User: How does a small helical protein grip a surface where charged, mostly acidic side chains lie among exposed aromatic rings? The target is an SMI1/KNR4 family protein from Parashewanella, possibly one domain of it.

Target sequence: MNEIIEQLQEANQATAFPLELPTFEQLVEVEEQILIPLPKSLKTYLLEASDVIFGHLEPVTAADTYAHTYLPEVTSYAWSVGMPREYIAVCQQGEDFYCIDQSGQILLWKDGRLASKSWETLWHWIDEVWLKN

Starting binder: SEREEILREYWKIKRGLKYFFRDARRSGASPEFIEALKEAIRAARSFMFAVAAGASEEDLEELEREFYEGLEEFEEALERELRERARQ

Modelled complex:
Amino acid sequence: MNEIIEQLQEANQATAFPLELPTFEQLVEVEEQILIPLPKSLKTYLLEASDVIFGHLEPVTAADTYAHTYLPEVTSYAWSVGMPREYIAVCQQGEDFYCIDQSGQILLWKDGRLASKSWETLWHWIDEVWLKN
Amino acid sequence: SEREEILREYWKIKRGLKYFFRDARRSGASPEFIEALKEAIRAARSFMFAVAAGASEEDLEELEREFYEGLEEFEEALERELRERARQ
Repeated sequence: MNEIIEQLQEANQATAFPLELPTFEQLVEVEEQILIPLPKSLKTYLLEASDVIFGHLEPVTAADTYAHTYLPEVTSYAWSVGMPREYIAVCQQGEDFYCIDQSGQILLWKDGRLASKSWETLWHWIDEVWLKN
Repeated sequence: SEREEILREYWKIKRGLKYFFRDARRSGASPEFIEALKEAIRAARSFMFAVAAGASEEDLEELEREFYEGLEEFEEALERELRERARQ
């Protein structure tokens, strides 16, 4: 858990204006917008490491409503194109979405359906997909 | 429906503006350009909310006019930003 977050923080790429971590209040606002709770692992990632930029994947964030990665907007768009309402978007890749269910499992919404590939936890997805992209 | 089509169209416009925002932030664009982008995004958001809420035709016309005015200001800001970068 802390090891993956530390790896993300070490991998973070410098930019002219770095991203910011959300406040707890901003996560409450996120939950109010999507009307389902954030899984614990997603909340932890958002609070501790969602300011990380690495590689070509851009997972969701919660601190800036103007960001294209703002979680409620990415999730709402995924729902509008057919992703089931019980899933929350974790990362958009083109017209596909990595998403999380309430148990904390990560799934891939691809070509209008759930792919067979899944990851047991968000931390497995970060280690196997995000940090390897 | 017509309302759903309008919302989908404006969502695409807003998403495009947000990609501009990402790139502008990462490259260190001027604060004036960043603010013009935020104003355009805000105006798109306001129009879309009014459409979804079933606002009157008069209110929608005003909000849509304000959005296009914001787009015009953004385009002028983009031109200034591109000239400034060309001088560097």

Expert: Binding strips water from charged groups, so they need new partners, while rings offer surface for nonpolar contact. The starting binder's first helix faces target carboxylates E58, D64, E73 and E95 and the rings of F17, Y66, H68 and Y77. Its second helix meets target T65 and Y66. All structures and binding outcomes here are computed, and none is measured.

User: With the starting binder as the reference, what does R26V do? Binder R26 touches target T15 and I53 and forms a salt bridge with E58.

Expert: Predicted binding is much weaker, with no reliable bound arrangement. Valine probably lacks the reach and polar tip that this spot favors.

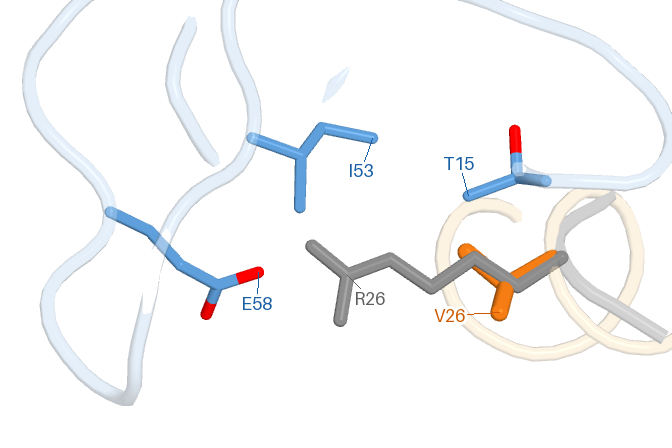
R26V near target T15, I53 and E58, overlaid on the reference pose, with the old side chain gray, the new one orange and target residues blue. In every panel, a dashed line is a polar contact in that particular model; the text goes by what most predictions agree on, which may be fewer bonds.

User: What about K14R, K18E and R45K? Both lysines pair with target E73, and K18 also touches Y66 and H68. K18 and R45 hydrogen-bond to the target's T65 backbone.

Expert: This mutant comes out far behind in the prediction, and its placement is uncertain. K18E could repel E73, though the three mutations cannot be separated.

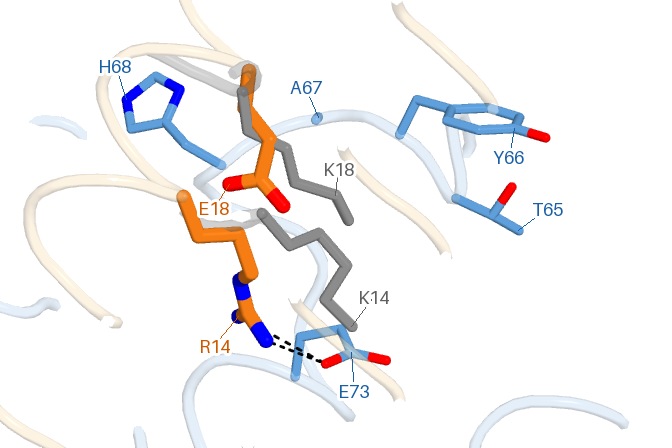
K18E and K14R near target T65, Y66, H68 and E73.

User: And Y19F, F21V and R42I? Y19 rests against target H68, F21 against Y66 and A67, and R42 hydrogen-bonds to Y66.

Expert: It is expected to be a much weaker binder, without a dependable pose. Shrinking F21 while removing R42's hydrogen-bonding group may leave Y66 poorly held.

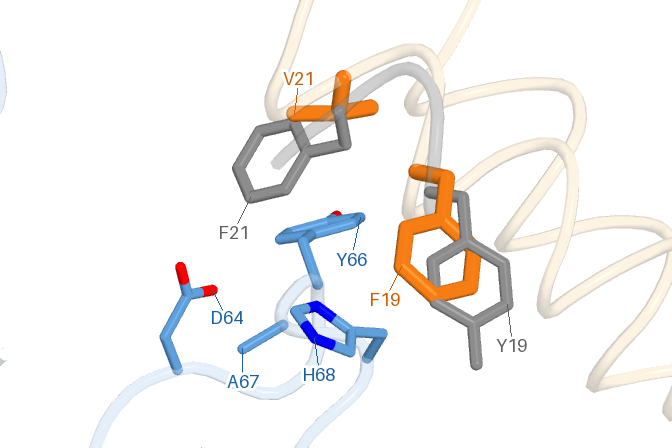
F21V and Y19F near target Y66, A67 and H68.

User: What happens with K14L alone, at the salt bridge to target E73?

Expert: It is far inferior by the score, and no convincing complex emerges. Leucine cannot pair with E73, but either its neutrality or its branched shape could be responsible.

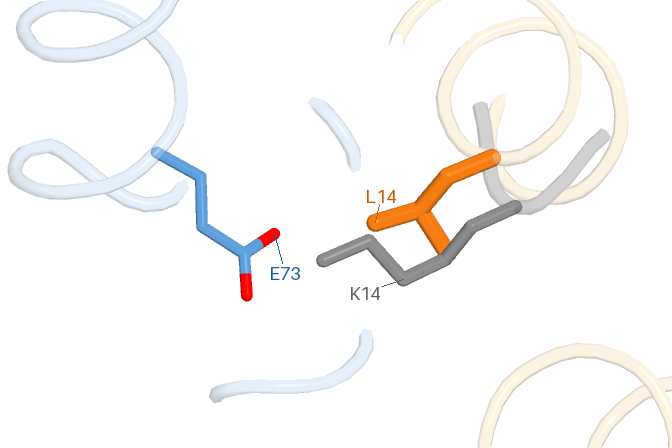
K14L beside target E73.

User: Take R26H, S27A and R42N. R26 reaches target T15, I53 and E58, S27 grazes A16, and R42 bonds to Y66.

Expert: Predicted binding is weaker. H26 only brushes T15 and F17, A27 has no lasting contact, and N42 still hydrogen-bonds to Y66. Lost salt bridges, from position 26 to E58 and from binder R15 to E95, may contribute.

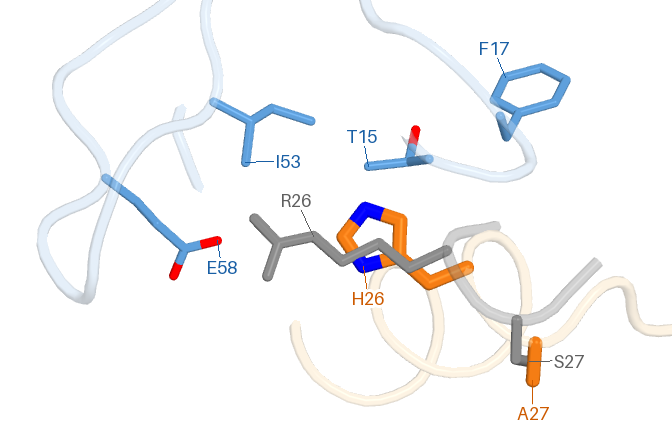
R26H and S27A near target T15, F17, I53 and E58.

User: How about W11Y, Y19S and R22N? W11 lies against target Y77, Y19 and R22 touch H68, and R22 pairs with E58.

Expert: The mutant falls far behind in the prediction, with no trustworthy pose. Shorter side chains at 19 and 22 might uncover H68 and leave E58 short of a partner.

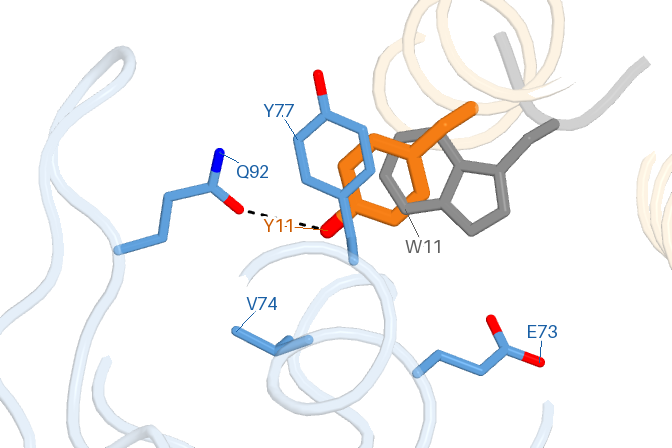
W11Y near target E73, Y77 and Q92.

User: And R15L, R26N and R45Q? These arginines engage target E95, E58 and the T65 backbone, respectively.

Expert: A much weaker binder is expected, and its position is unresolved. Removing three positive charges plausibly reduces attraction to this acidic surface.

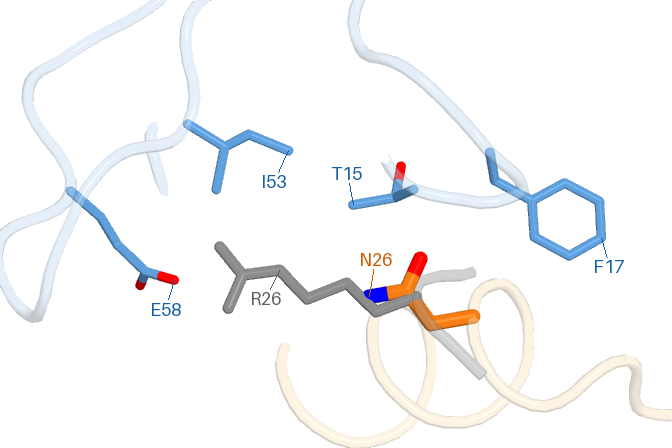
R26N near target T15, F17, I53 and E58.

User: What of W11F, Y19I and F67V? W11 touches target Y77, Y19 touches H68, and binder F67, in the third helix, has no regular target contact.

Expert: This one comes out ahead in the prediction and becomes the reference. F11 meets S76 and Y77, I19 keeps H68, and V67 stays off the interface. Binder R8 gains a hydrogen bond to the S80 backbone and K12 meets Y77, while R15 and R26 lose their salt bridges. Smaller nonpolar side chains may let the helix settle differently, but no single mutation can be credited.

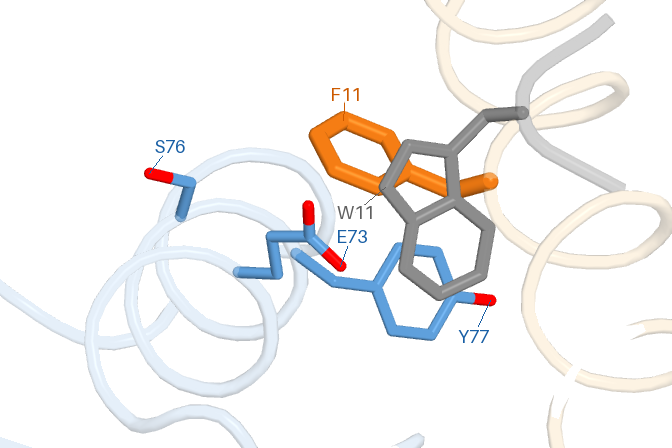
W11F near target E73, S76 and Y77.

User: What does F21L do to that reference, where F21 sits against target Y66?

Expert: Predicted binding is stronger, so it is carried forward. L21 touches the same tyrosine. Leucine may fit the ring more comfortably, though the contacts don't show why.

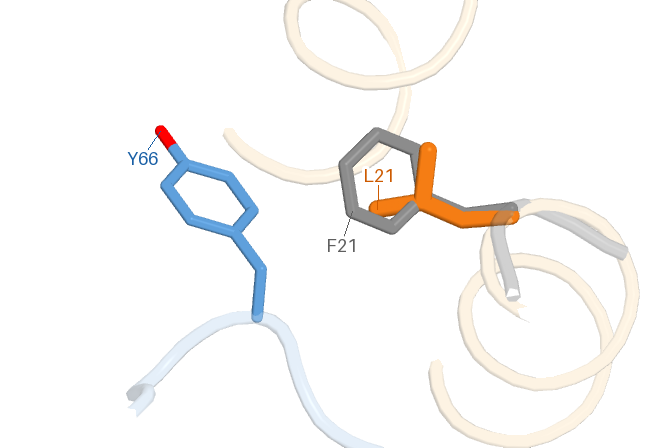
F21L beside target Y66.

User: And K38F? Binder K38 also lies against target Y66.

Expert: It is about level by the score, so the reference stays. F38 keeps that contact, and binder R26 gains contacts with T15 and F17. Either a ring or lysine's hydrocarbon stem seems adequate here.

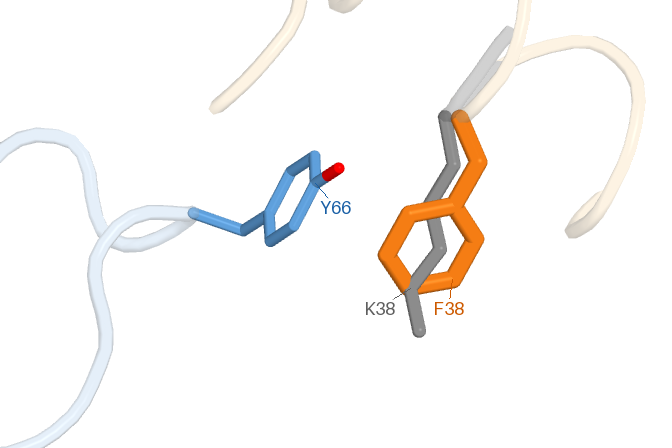
K38F beside target Y66.

User: Consider R15E, K18Y and I41Q. R15 now hydrogen-bonds to target Q92 and the H68 backbone, K18 spans T65 to H68 and pairs with E73, and I41 touches Y66.

Expert: Predicted binding is far weaker, and the binder finds no secure placement. The mutant grows more negative, gives up K18's ammonium group and puts a polar group by Y66, any of which could hurt.

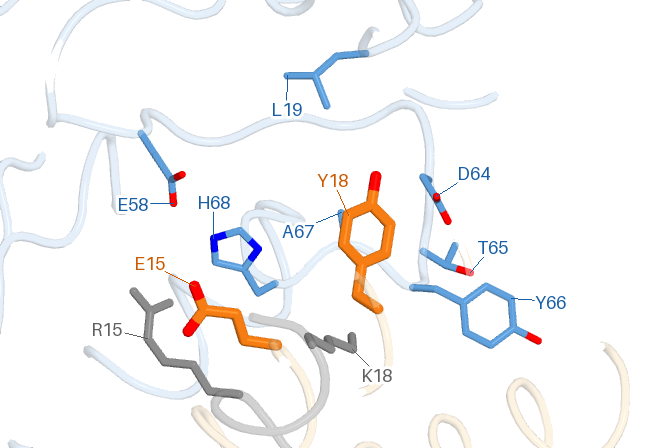
K18Y and R15E near target T65, Y66, A67 and H68.

User: What about K14M, F49R and E57D? K14 pairs with target E73, while the other two make no consistent target contact.

Expert: The mutant is superior by the score and takes over as the reference. M14 only grazes E73, and R49 and D57 remain out of contact. Binder R26 gains hydrogen bonds to T15 and the F17 backbone, while R8 leaves Y77 and R15 loses its H68 backbone bond. So the K14 salt bridge is dispensable here. Unbranched methionine may fit where leucine did not, but the background and accompanying mutations also differ.

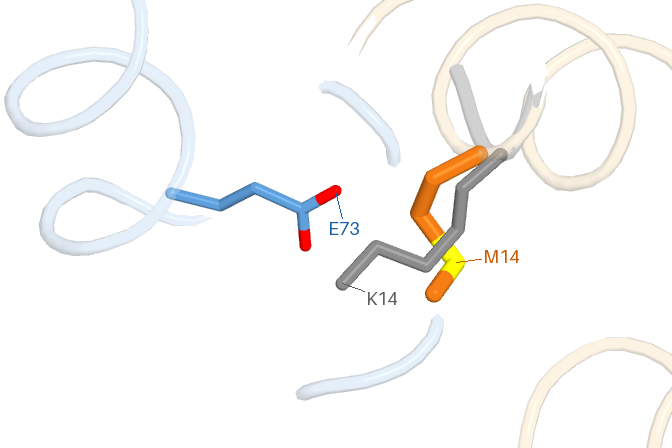
K14M beside target E73.

User: And R8K, M48I and D59E? R8 touches target S80 and V81 and bonds to the S80 backbone. The others have no persistent target contact.

Expert: Predicted binding is essentially unchanged, and the reference stands. K8 lies against Y77 and V81, while I48 and E59 stay clear. Binder R26 loses its F17 backbone bond, but R15 and K18 gain backbone bonds and R45 pairs with E73, so the changes may cancel.

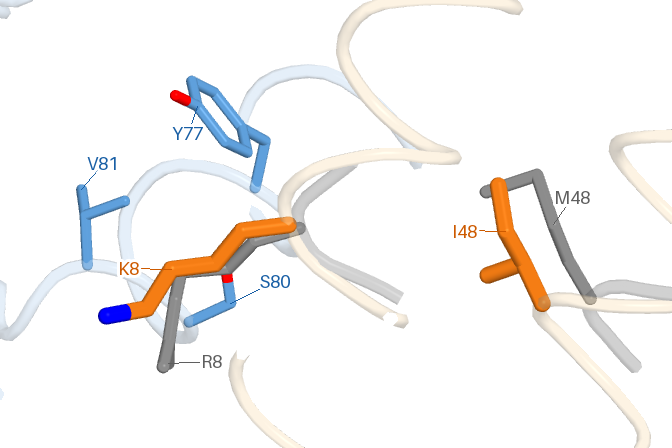
R8K and M48I, with target Y77, S80 and V81.

User: What does R15G do? R15 touches target H68 and hydrogen-bonds to Q92.

Expert: It is expected to be a weaker binder. G15 keeps neither contact, and binder R26 lets go of T15, although R45 gains a salt bridge with E73. The missing side chain probably matters, and glycine may also loosen the helix.

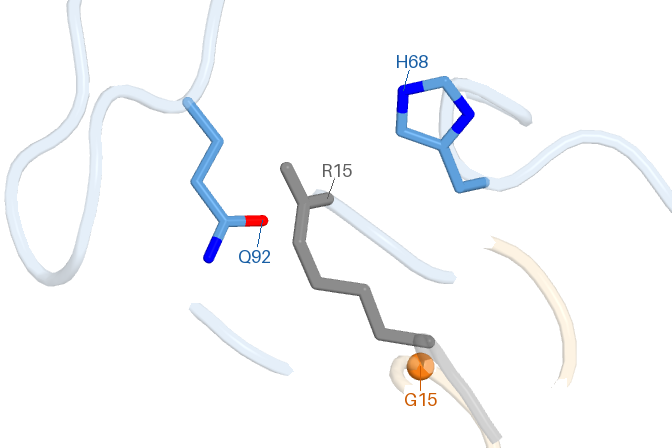
R15G near target H68 and Q92.

User: How about R22K, I41F and R42Y? R22 pairs with target E58 and touches H68, I41 touches Y66, and R42 bonds to it.

Expert: It comes out far behind in the prediction, with no credible pose. Two new rings could crowd Y66, and lysine may reach E58 less well.

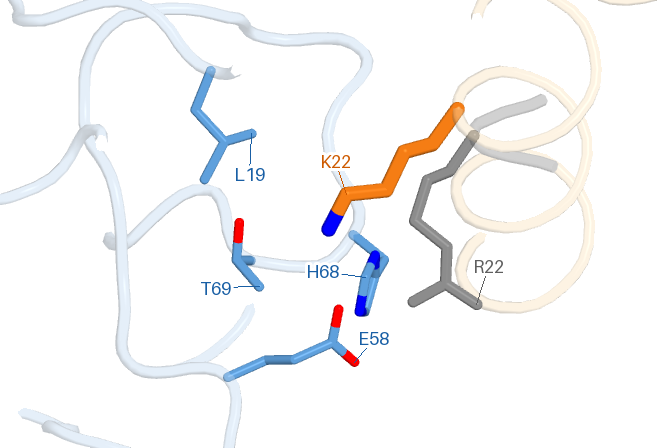
R22K near target E58 and H68, overlaid on the reference pose.

User: And R15K, R22M and K38L? R15 meets target H68 and Q92, R22 meets E58 and H68, and K38 meets Y66.

Expert: Predicted binding is much weaker. K15 keeps H68 and the Q92 hydrogen bond, and L38 keeps Y66. M22 touches H68 but cannot pair with E58, and binder R25 loses its bridge to D64. Those two lost ion pairs are the likeliest cause, though no mutation is isolated.

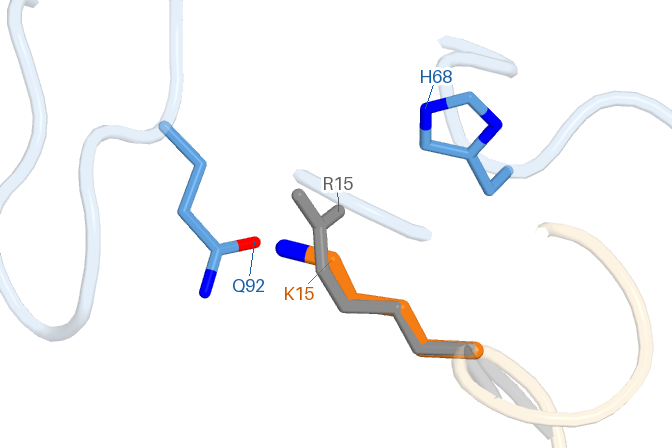
R15K near target H68 and Q92.

User: Which design is best overall?

Expert: The one carrying W11F, K14M, Y19I, F21L, F49R, E57D and F67V. Its predicted binding is far stronger than the starting binder's, and its interface is modelled with confidence.

Final binder: SEREEILREYFKIMRGLKIFLRDARRSGASPEFIEALKEAIRAARSFMRAVAAGASDEDLEELEREVYEGLEEFEEALERELRERARQ

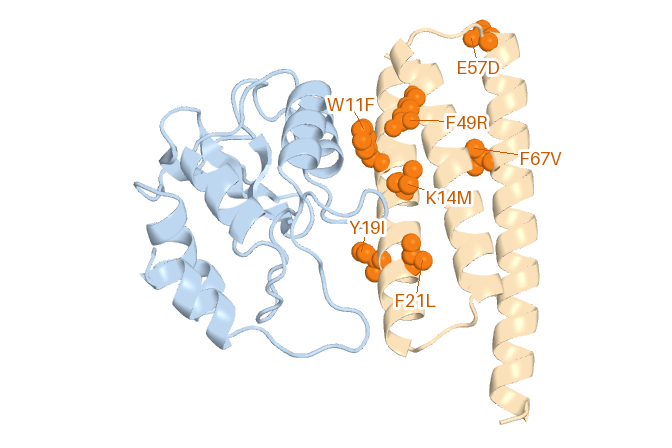
The final complex, with the target pale blue, the binder pale orange and side chains that differ from the start as orange spheres.

User: What does this target want from a binder?

Expert: The predictions favor long, positive side chains along the first helix: K18 for target E73 and the T65 backbone, R22 for E58, R25 for D64, R15 for Q92 and H68, and R26 for T15 and F17. Between them, they favor moderately sized nonpolar residues: F11 against Y77, I19 against H68 and L21 against Y66. The second helix adds I41 and R42 at Y66, and R45 at the T65 backbone. Positions 8 and 38 appear more tolerant.

Single mutations argue against valine at 26, glycine at 15 and, in the starting background, leucine at 14. Combined mutations suggest, less firmly, avoiding acidic residues at 15 and 18, loss of the arginine at 22, and bulky rings at both 41 and 42.